# Mutating a minibinder against a Cthe-2314-like HEPN domain

The target was a Cthe-2314-like HEPN domain-containing protein from Alphaproteobacteria.

Target sequence: MTPGATTEPFDDLLVLIGRLTYVWTNTESLLIHLIAGLSRTDKETATVIFLTLNTTRARVDLVERLAKLDRTPDAERKRVLDLTHEFSKLAALRNHYAHSIYSFDEEKGEVRTIMMRIADRKQDIRVGKTRAIDAEAIAEIEDNIARIASLNMRFWGIIRAFSYPV

Starting binder sequence: GLTEEEIYALYGQMALAKFEAVVDEYVGNGLNLSDEEVEERFKQAVREAKAVREKLLAEYRAEQ

A model of the two together, with the target as the first chain:
């Protein structure tokens, strides 16, 4: 990555994070169709359920539990659980970049991240990880966008294969 | 005053906060915004945060 003290790389990084945020949100919303199909309800009701759950984890947990009901055919269950497993693995990177604080280090000419994490304890403790944003980091974000977009297509494949409500 | 590094950090934080606002609106509109509308709102968010950054940088440089 170019280490120069310019605004162009930082601007481009922010737009890239926007793209990551968008593709993630668009893909996460496809869980609505899985909720509707697996719970044997309609899209409107599934949307209410989805929006009522406040976290990705809660939404994924619901889908997985519905897939595990005895009434769910084995092949359908396997495809859904394989999908949600991959979806959950990509969540950490999205959370990292979407919730990070970015700074510019003029002495080194590089953009850095400071990841903010809320500790799951009685007292919230933020744990910062500092990472220089270089060509490898940019490529990692772009790869993750592509993997999420690919997963989006797999969501639609399942939605169509099992005729989930649209 | 803010240092130049702090001004860039604030710029990043403002953009990220505006992205979250766009996501909240996208979800609140029942996911009815087109891909193009969402992308344009992200670009606008960056433009707004950048305008604030440029004002702050100008003030910082004038104080040097």
């Amino acid at each position: 990555m170019t280490p120069g003290a310019t605004t162009e790389p930082f601007d481009d990084l922010l737009v890239l994070i926007g793209r990551l945020t968008y593709v993630w949100t668009n893909t996460e919303s496809l869980l609505i169709h899985l909720i509707a199909g697996l719970s044997r309800t309609d899209k409107e009701t599934a949307t209410v359920i989805f929006l009522t759950l406040n976290t990705t984890r809660a939404r994924v947990d619901l889908v997985e539990r519905l897939a595990k009901l005895d009434r769910t055919p084995d092949a359908e269950r396997k495809r859904v659980l394989d999908l949600t497993h991959e979806f959950s693995k990509l969540a950490a990177l999205r959370n990292h970049y979407a919730h990070s604080i970015y700074s510019f280090d003029e002495e080194k000419g590089e953009v850095r991240t400071i990841m903010m994490r809320i500790a799951d304890r009685k007292q919230d403790i933020r744990v910062g990880k500092t990472r220089a944003i270089d060509a490898e980091a940019i490529a990692e974000i772009e790869d993750n966008i592509a993997r999420i977009a690919s997963l989006n297509m797999r969501f639609w494949g399942i939605i169509r294969a099992f005729s989930y409500p649209v | 005053g803010l240092t130049e590094e702090e001004i860039y950090a604030l710029y990043g934080q403002m953009a990220l906060a505006k992205f979250e606002a766009v996501v909240d609106e996208y979800v609140g509109n029942g996911l009815n915004l087109s891909d193009e509308e969402v992308e344009e709102r992200f670009k606008q968010a960056v433009r707004e945060a950048k305008a604030v950054r440029e004002k702050l940088l100008a003030e910082y440089r004038a104080e040097q």

All structures and binding changes described here were predicted by computation, not measured.

## Step 1: E4L and F42L

Together, E4L and F42L gave a predicted gain in binding. On the binder's first helix, Glu4 had sat near the target's Glu106, and leucine removed that pairing of negative charges while only grazing the target. On the second helix, Phe42 had rested against target Gly18 and Tyr22, whereas Leu42 met Gly18 and Arg19. Relief of repulsion is a plausible explanation, though neither mutation was tested alone. This variant became the current lead.

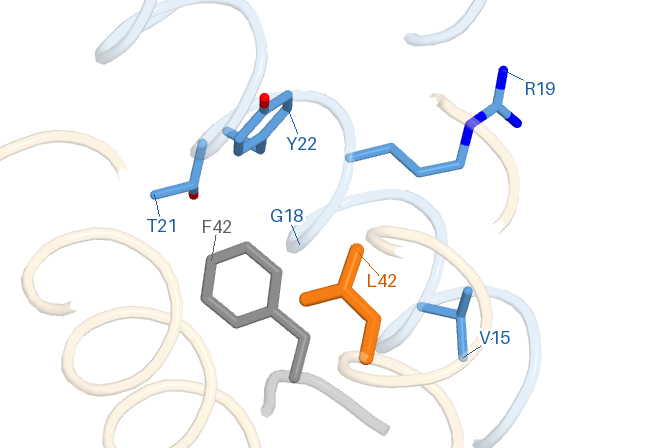
F42L beside target Gly18, Arg19 and Tyr22, with the old side chain in gray, the new one in orange and target residues in blue. Throughout, dashed lines are the polar contacts of just the one model drawn; only those that persist from model to model count as bonds in the text.

## Step 2: F19K

Computed binding fell sharply with F19K. The binder's Phe19, in the first helix, had covered target Leu14, Val15 and Gly18, and with lysine the binder could not be placed reliably. That left no new contacts to interpret, but burying a charge against such a nonpolar patch was probably costly. The mutation was dropped.

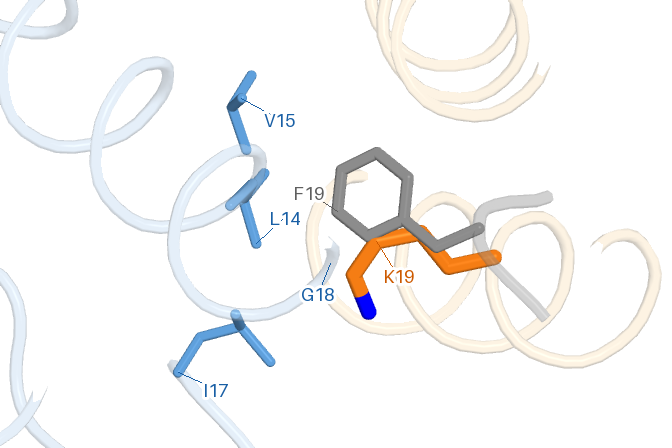
F19K with target Leu14, Val15, Ile17 and Gly18.

## Step 3: Y8I and N32S

The pair Y8I and N32S was expected to reduce affinity and was not kept. In the binder's first helix, Tyr8 had lain against target Phe10, Phe104 and Glu106, hydrogen bonding to the last. Isoleucine made no lasting contact, and binder Phe19 also traded target Leu14 for Tyr22. Binder loop position 32 only brushed target Tyr22 and Asn26 before and after, so the lost tyrosine seemed the likelier cause.

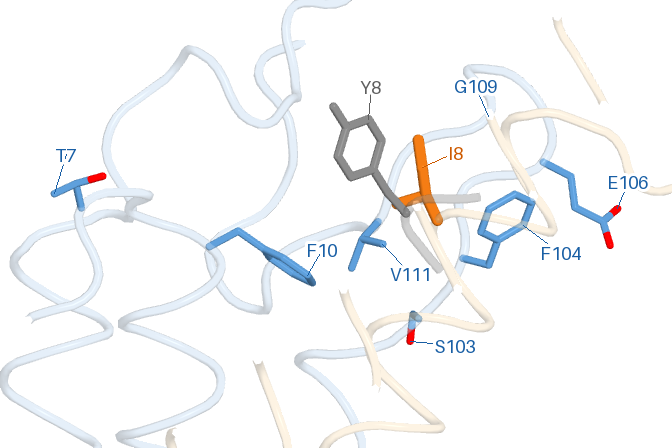
Y8I among target residues including Phe10, Phe104 and Glu106.

## Step 4: A15I

A15I was predicted to destabilize the complex severely. The binder's Ala15, in the first helix, had just reached target Leu14. Isoleucine pressed against it, but the binder shifted: its Leu42 left target Arg19, and its Asp35 gained a hydrogen bond to target Tyr22. The site apparently lacked room for a bulky, branched side chain, so a closer local contact came at the expense of the overall fit. Alanine stayed.

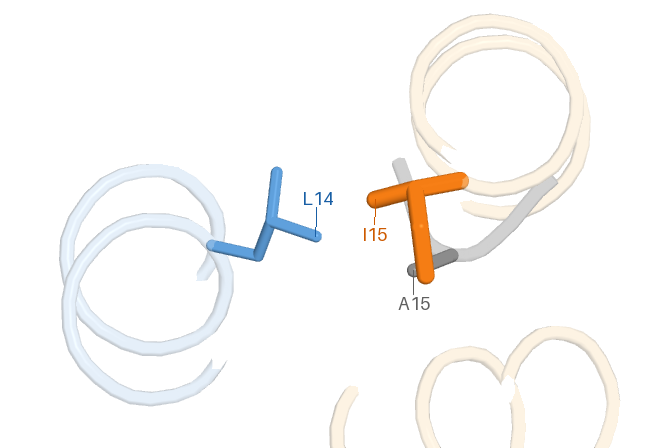
A15I next to target Leu14.

## Step 5: V46R

A predicted loss followed V46R. From the binder's second helix, Val46 had touched target Asp11 and Val15, and arginine kept only Val15. Despite its opposite charge, it formed no salt bridge with Asp11. A compact nonpolar side chain probably fitted this spot better than a long charged one, and the current lead retained valine.

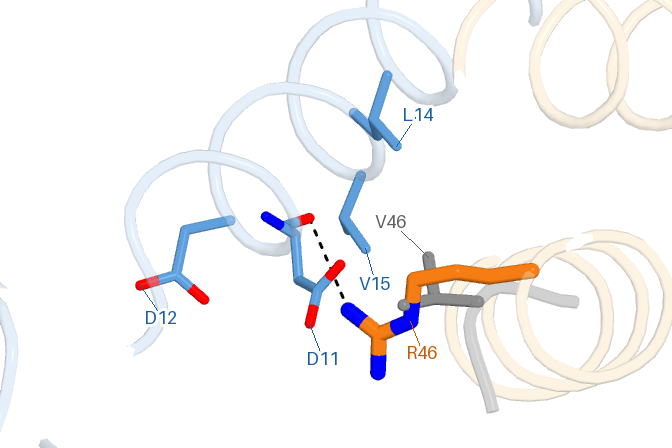
V46R with target Asp11, Asp12, Leu14 and Val15.

## Step 6: L16Y and V38T

With L16Y and V38T, computed binding went down, and both were set aside. The binder's first-helix Leu16 had nestled among target Leu14, Ile17 and Tyr102, and tyrosine lost the Leu14 contact. On the second helix, Thr38 met target Tyr22 as valine had. Either a poorer fit of the flat ring or threonine's added polarity could have been responsible.

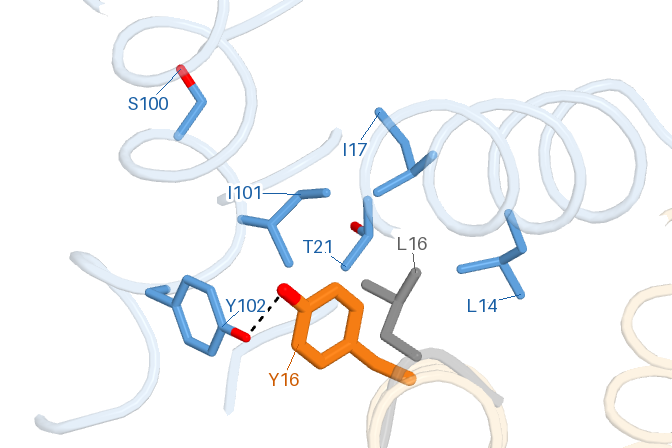
L16Y among target residues including Leu14, Ile17 and Tyr102.

## Step 7: L16E and V38F

Combining L16E with V38F produced a large predicted loss. In place of leucine's snug contacts, binder Glu16 merely skimmed target Ile17, Tyr102 and the stretch from Tyr97 to Ser100. Binder Phe38 still leaned on target Tyr22. A carboxylate is costly to withdraw from water into a hydrophobic site, which made Glu16 the stronger suspect, although the extra bulk at position 38 may have contributed. Neither was carried forward.

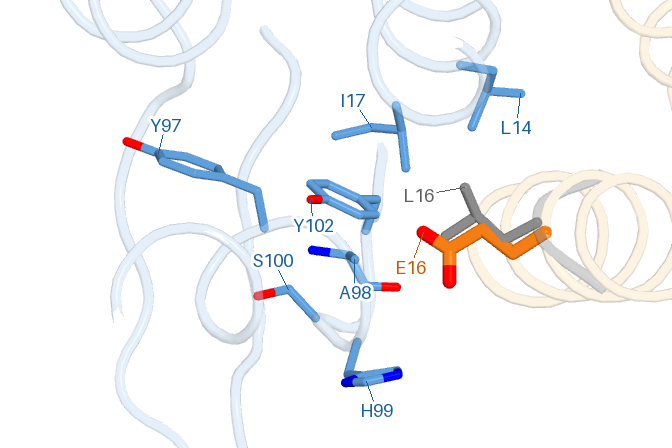
L16E with target Leu14, Ile17, Tyr97 to Ser100, and Tyr102.

## Step 8: Y8A

Y8A lowered computed binding. Binder Ala8 kept only a faint contact with target Phe104, losing Phe10 and the hydrogen bond to Glu106. A new salt bridge from binder Arg53 to target Glu106 did not make up the difference. Unlike step 3, this step isolated position 8, supporting the inference that tyrosine's ring, its hydroxyl or both mattered. Tyr8 remained.

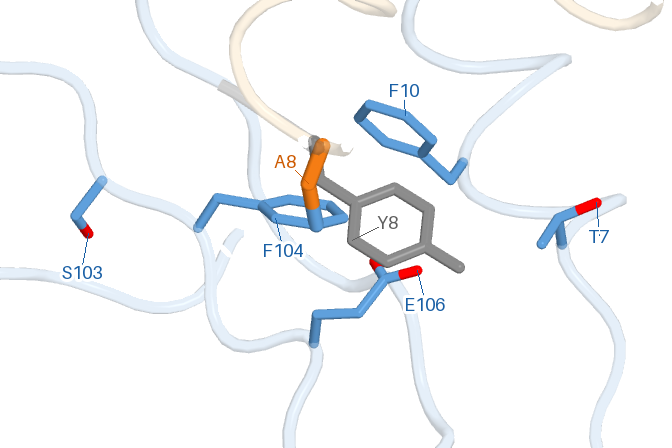
Y8A with target Thr7, Phe10, Ser103, Phe104 and Glu106.

## Step 9: L4F and R53Q

Predicted affinity was essentially unchanged by L4F and R53Q. Binder Phe4 lay against target Phe104 and Glu106, where leucine had scarcely reached Glu106. On the second helix, Gln53 gave up arginine's salt bridge to target Asp11 and found no stable partner. The effects may have cancelled, or both may have been small. The current lead stood.

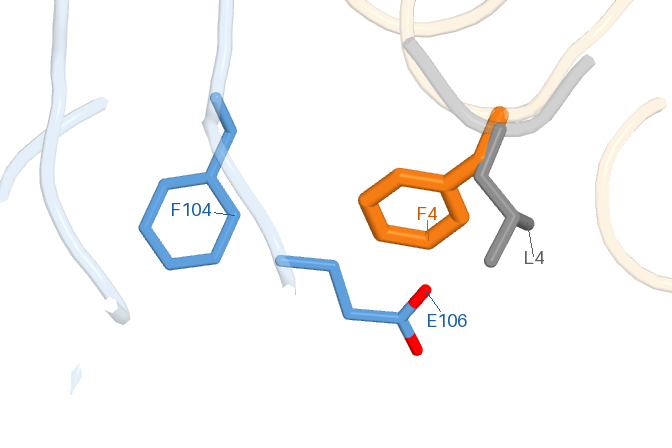
L4F beside target Phe104 and Glu106.

## Step 10: A9I

A9I was expected to enhance affinity and joined the current lead. The binder's first-helix Ala9 had made only glancing contact with target strand residues Ile101, Tyr102, Ser103 and Ile114. Isoleucine settled against Ile101 and Ser103, probably filling space that a methyl group left open. Elsewhere, binder Arg53 reached target Thr7, and binder Arg61 formed a salt bridge with target Glu106. The contrast with A15I suggests that the value of added bulk depends on the room available.

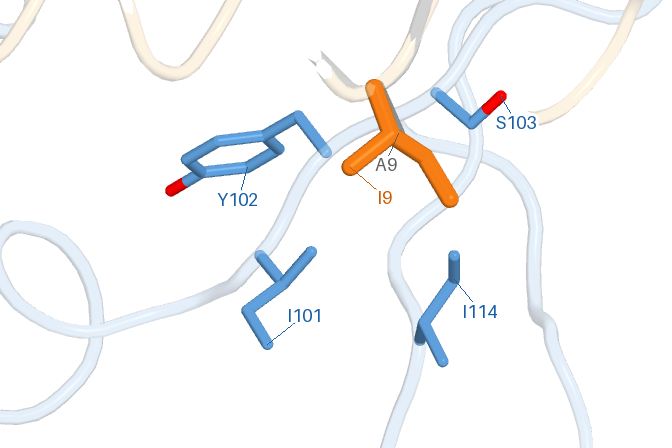
A9I with target Ile101, Tyr102, Ser103 and Ile114.

## Step 11: V38I and V46W

V38I with V46W was predicted to destabilize the complex greatly, and the pair was discarded. Binder Ile38 kept its contact with target Tyr22, while Trp46 added target Leu14 to Asp11 and Val15. The binder moved, however, separating its Tyr8, Val27 and Leu42 from target Glu106, Thr25 and Gly18, respectively. New contacts, including a salt bridge from binder Glu20 to target Arg94, did not compensate. The large indole may have forced the shift, but it was not tested alone.

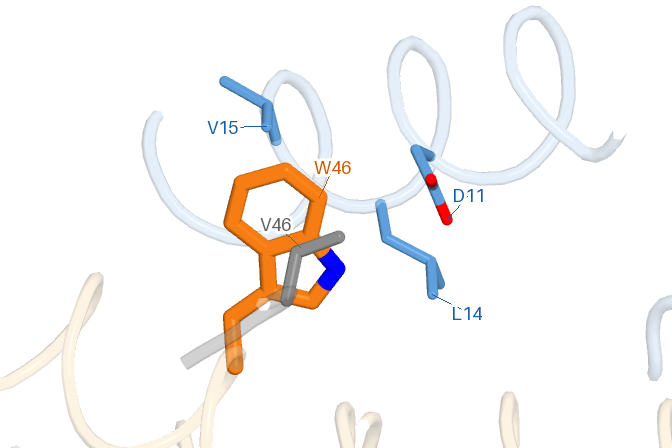
V46W with target Asp11, Leu14 and Val15.

## Step 12: I9F

I9F sent computed binding steeply down. Binder Phe9 held on to target Ile101 but lost Ser103. Binder Leu4 also lost target Glu106, and binder Tyr8 and Arg53 lost interactions with target Thr7, although binder Lys50 gained a salt bridge to target Glu8. The rigid ring was probably too large or poorly shaped for the site. Isoleucine stayed.

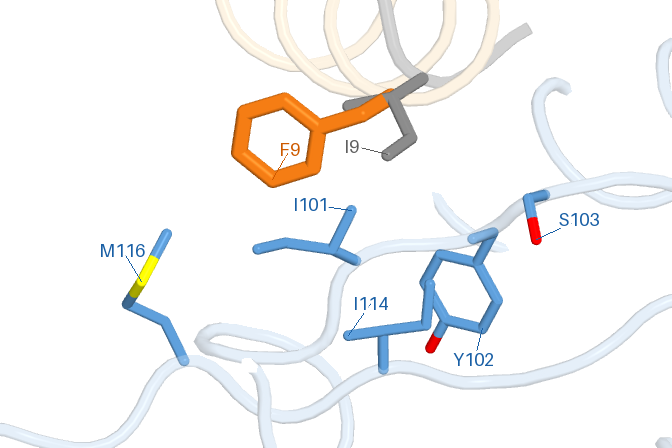
I9F among target residues including Ile101, Ser103 and Ile114.

## Step 13: I9V

I9V made little difference to predicted affinity. Like isoleucine, binder Val9 contacted target Ile101 and Ser103, suggesting that a modest, branched side chain was enough. Binder Arg53 lost its contacts with target Thr7 and Asp11 at no evident cost. The current lead kept Ile9.

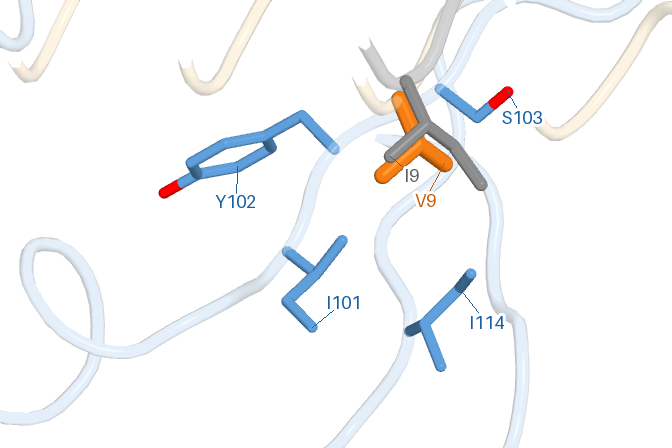
I9V with target Ile101, Tyr102, Ser103 and Ile114.

## Step 14: F19A and Y26I

A large predicted gain came from F19A and Y26I, and both entered the current lead. Binder Phe19 had rested on target Leu14 and Gly18, while alanine only grazed Gly18. Farther along the first helix, Tyr26 had by then no consistent partner, and isoleucine lightly touched target Tyr22.

These local contacts did not explain the gain. Elsewhere, though, binder Leu16, Glu39 and Lys43 gained contacts with target Tyr102, Arg19 and Val15, respectively. Removing bulk may have let both helices seat better, but the credit cannot be assigned to either mutation. The result also suggested that F19K had suffered more from introducing lysine than from losing the ring.

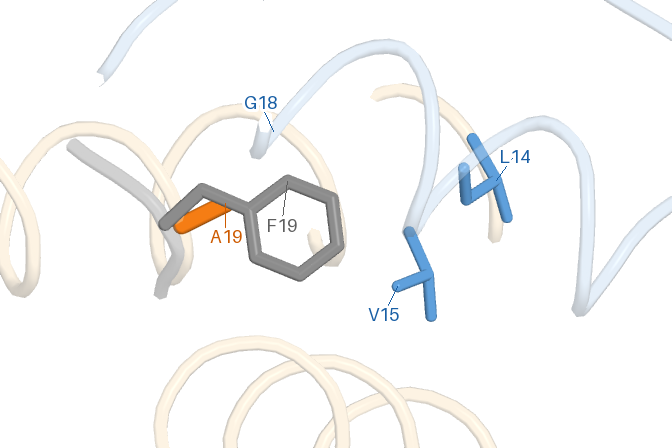
F19A with target Leu14, Val15 and Gly18.

## Step 15: E5N

Computed binding held steady with E5N. The binder's first-helix Glu5 had been in marginal contact with target Ser103 and Ile114, and asparagine formed a hydrogen bond to Ser103. Such a bond may add little when it replaces bonds to water. The mutation was not adopted.

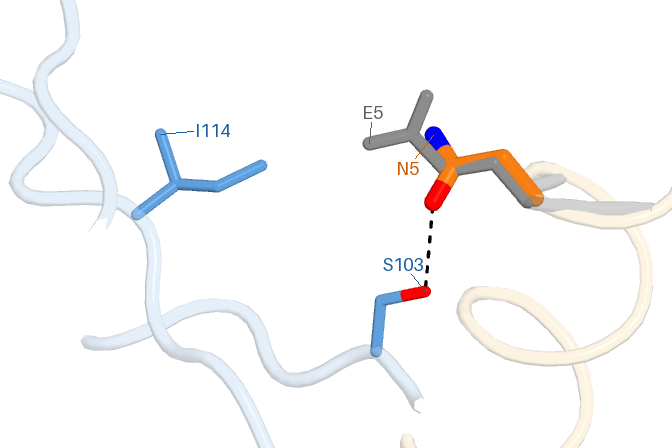
E5N beside target Ser103 and Ile114.

## Step 16: R53Y

R53Y brought no clear predicted gain or loss. Binder position 53 exchanged a salt bridge with target Asp11 for contact with target Thr7. Binder Lys50 gained a hydrogen bond to that threonine, while binder Tyr8 lost touch with it and Leu4 left target Glu106. These contacts seemed interchangeable, and arginine was retained.

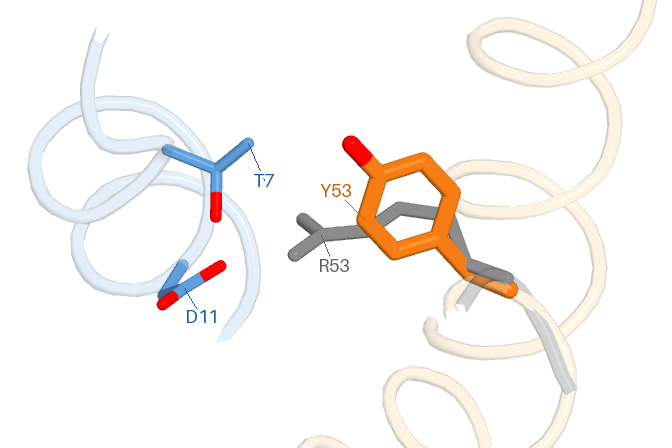
R53Y beside target Thr7 and Asp11.

## The final design

The best design overall was the lead from step 14, carrying E4L, A9I, F19A, Y26I and F42L. Its computed binding was far above that of the starting binder, and its interface was predicted with confidence.

Final binder sequence: GLTLEEIYILYGQMALAKAEAVVDEIVGNGLNLSDEEVEERLKQAVREAKAVREKLLAEYRAEQ

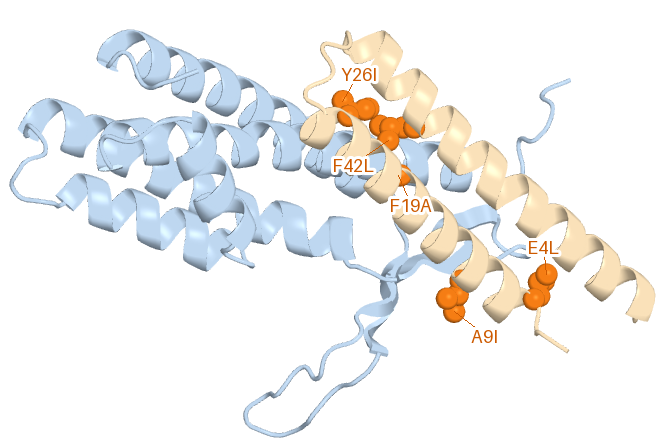
The whole final complex, with the target in pale blue, the binder in pale orange and side chains that differ from the start as orange spheres.

## What this target wants from a binder

The predictions favored a mostly nonpolar face with carefully sized side chains. On the binder's first helix, that meant tyrosine at position 8 to meet target Phe10, Phe104 and Glu106, and isoleucine or valine at 9 against target Ile101 and Ser103. Alanine suited position 15 beside target Leu14. Leucine at 16 fitted target Leu14, Ile17 and Tyr102, though its alternatives were tested only in pairs. On the second helix, compact Val46 suited target Asp11, Leu14 and Val15. Binder Ala19 with Ile26, and Leu4 with Leu42, were favored as pairs.

Binder Tyr11 and Lys50 made polar contacts with target Asp11, and binder Val23, Val27 and Val38 gathered around target Tyr22, but no step isolated their importance. Binder positions 5 and 53 tolerated the substitutions tried.

The predictions disfavored removing the binder's Tyr8, or introducing Phe9, Ile15, Lys19 or Arg46. Paired mutations also cast doubt on Glu16, Tyr16 and Trp46. Overall, they favored filling small gaps while keeping charges off the nonpolar patches and avoiding bulk that displaced the binder.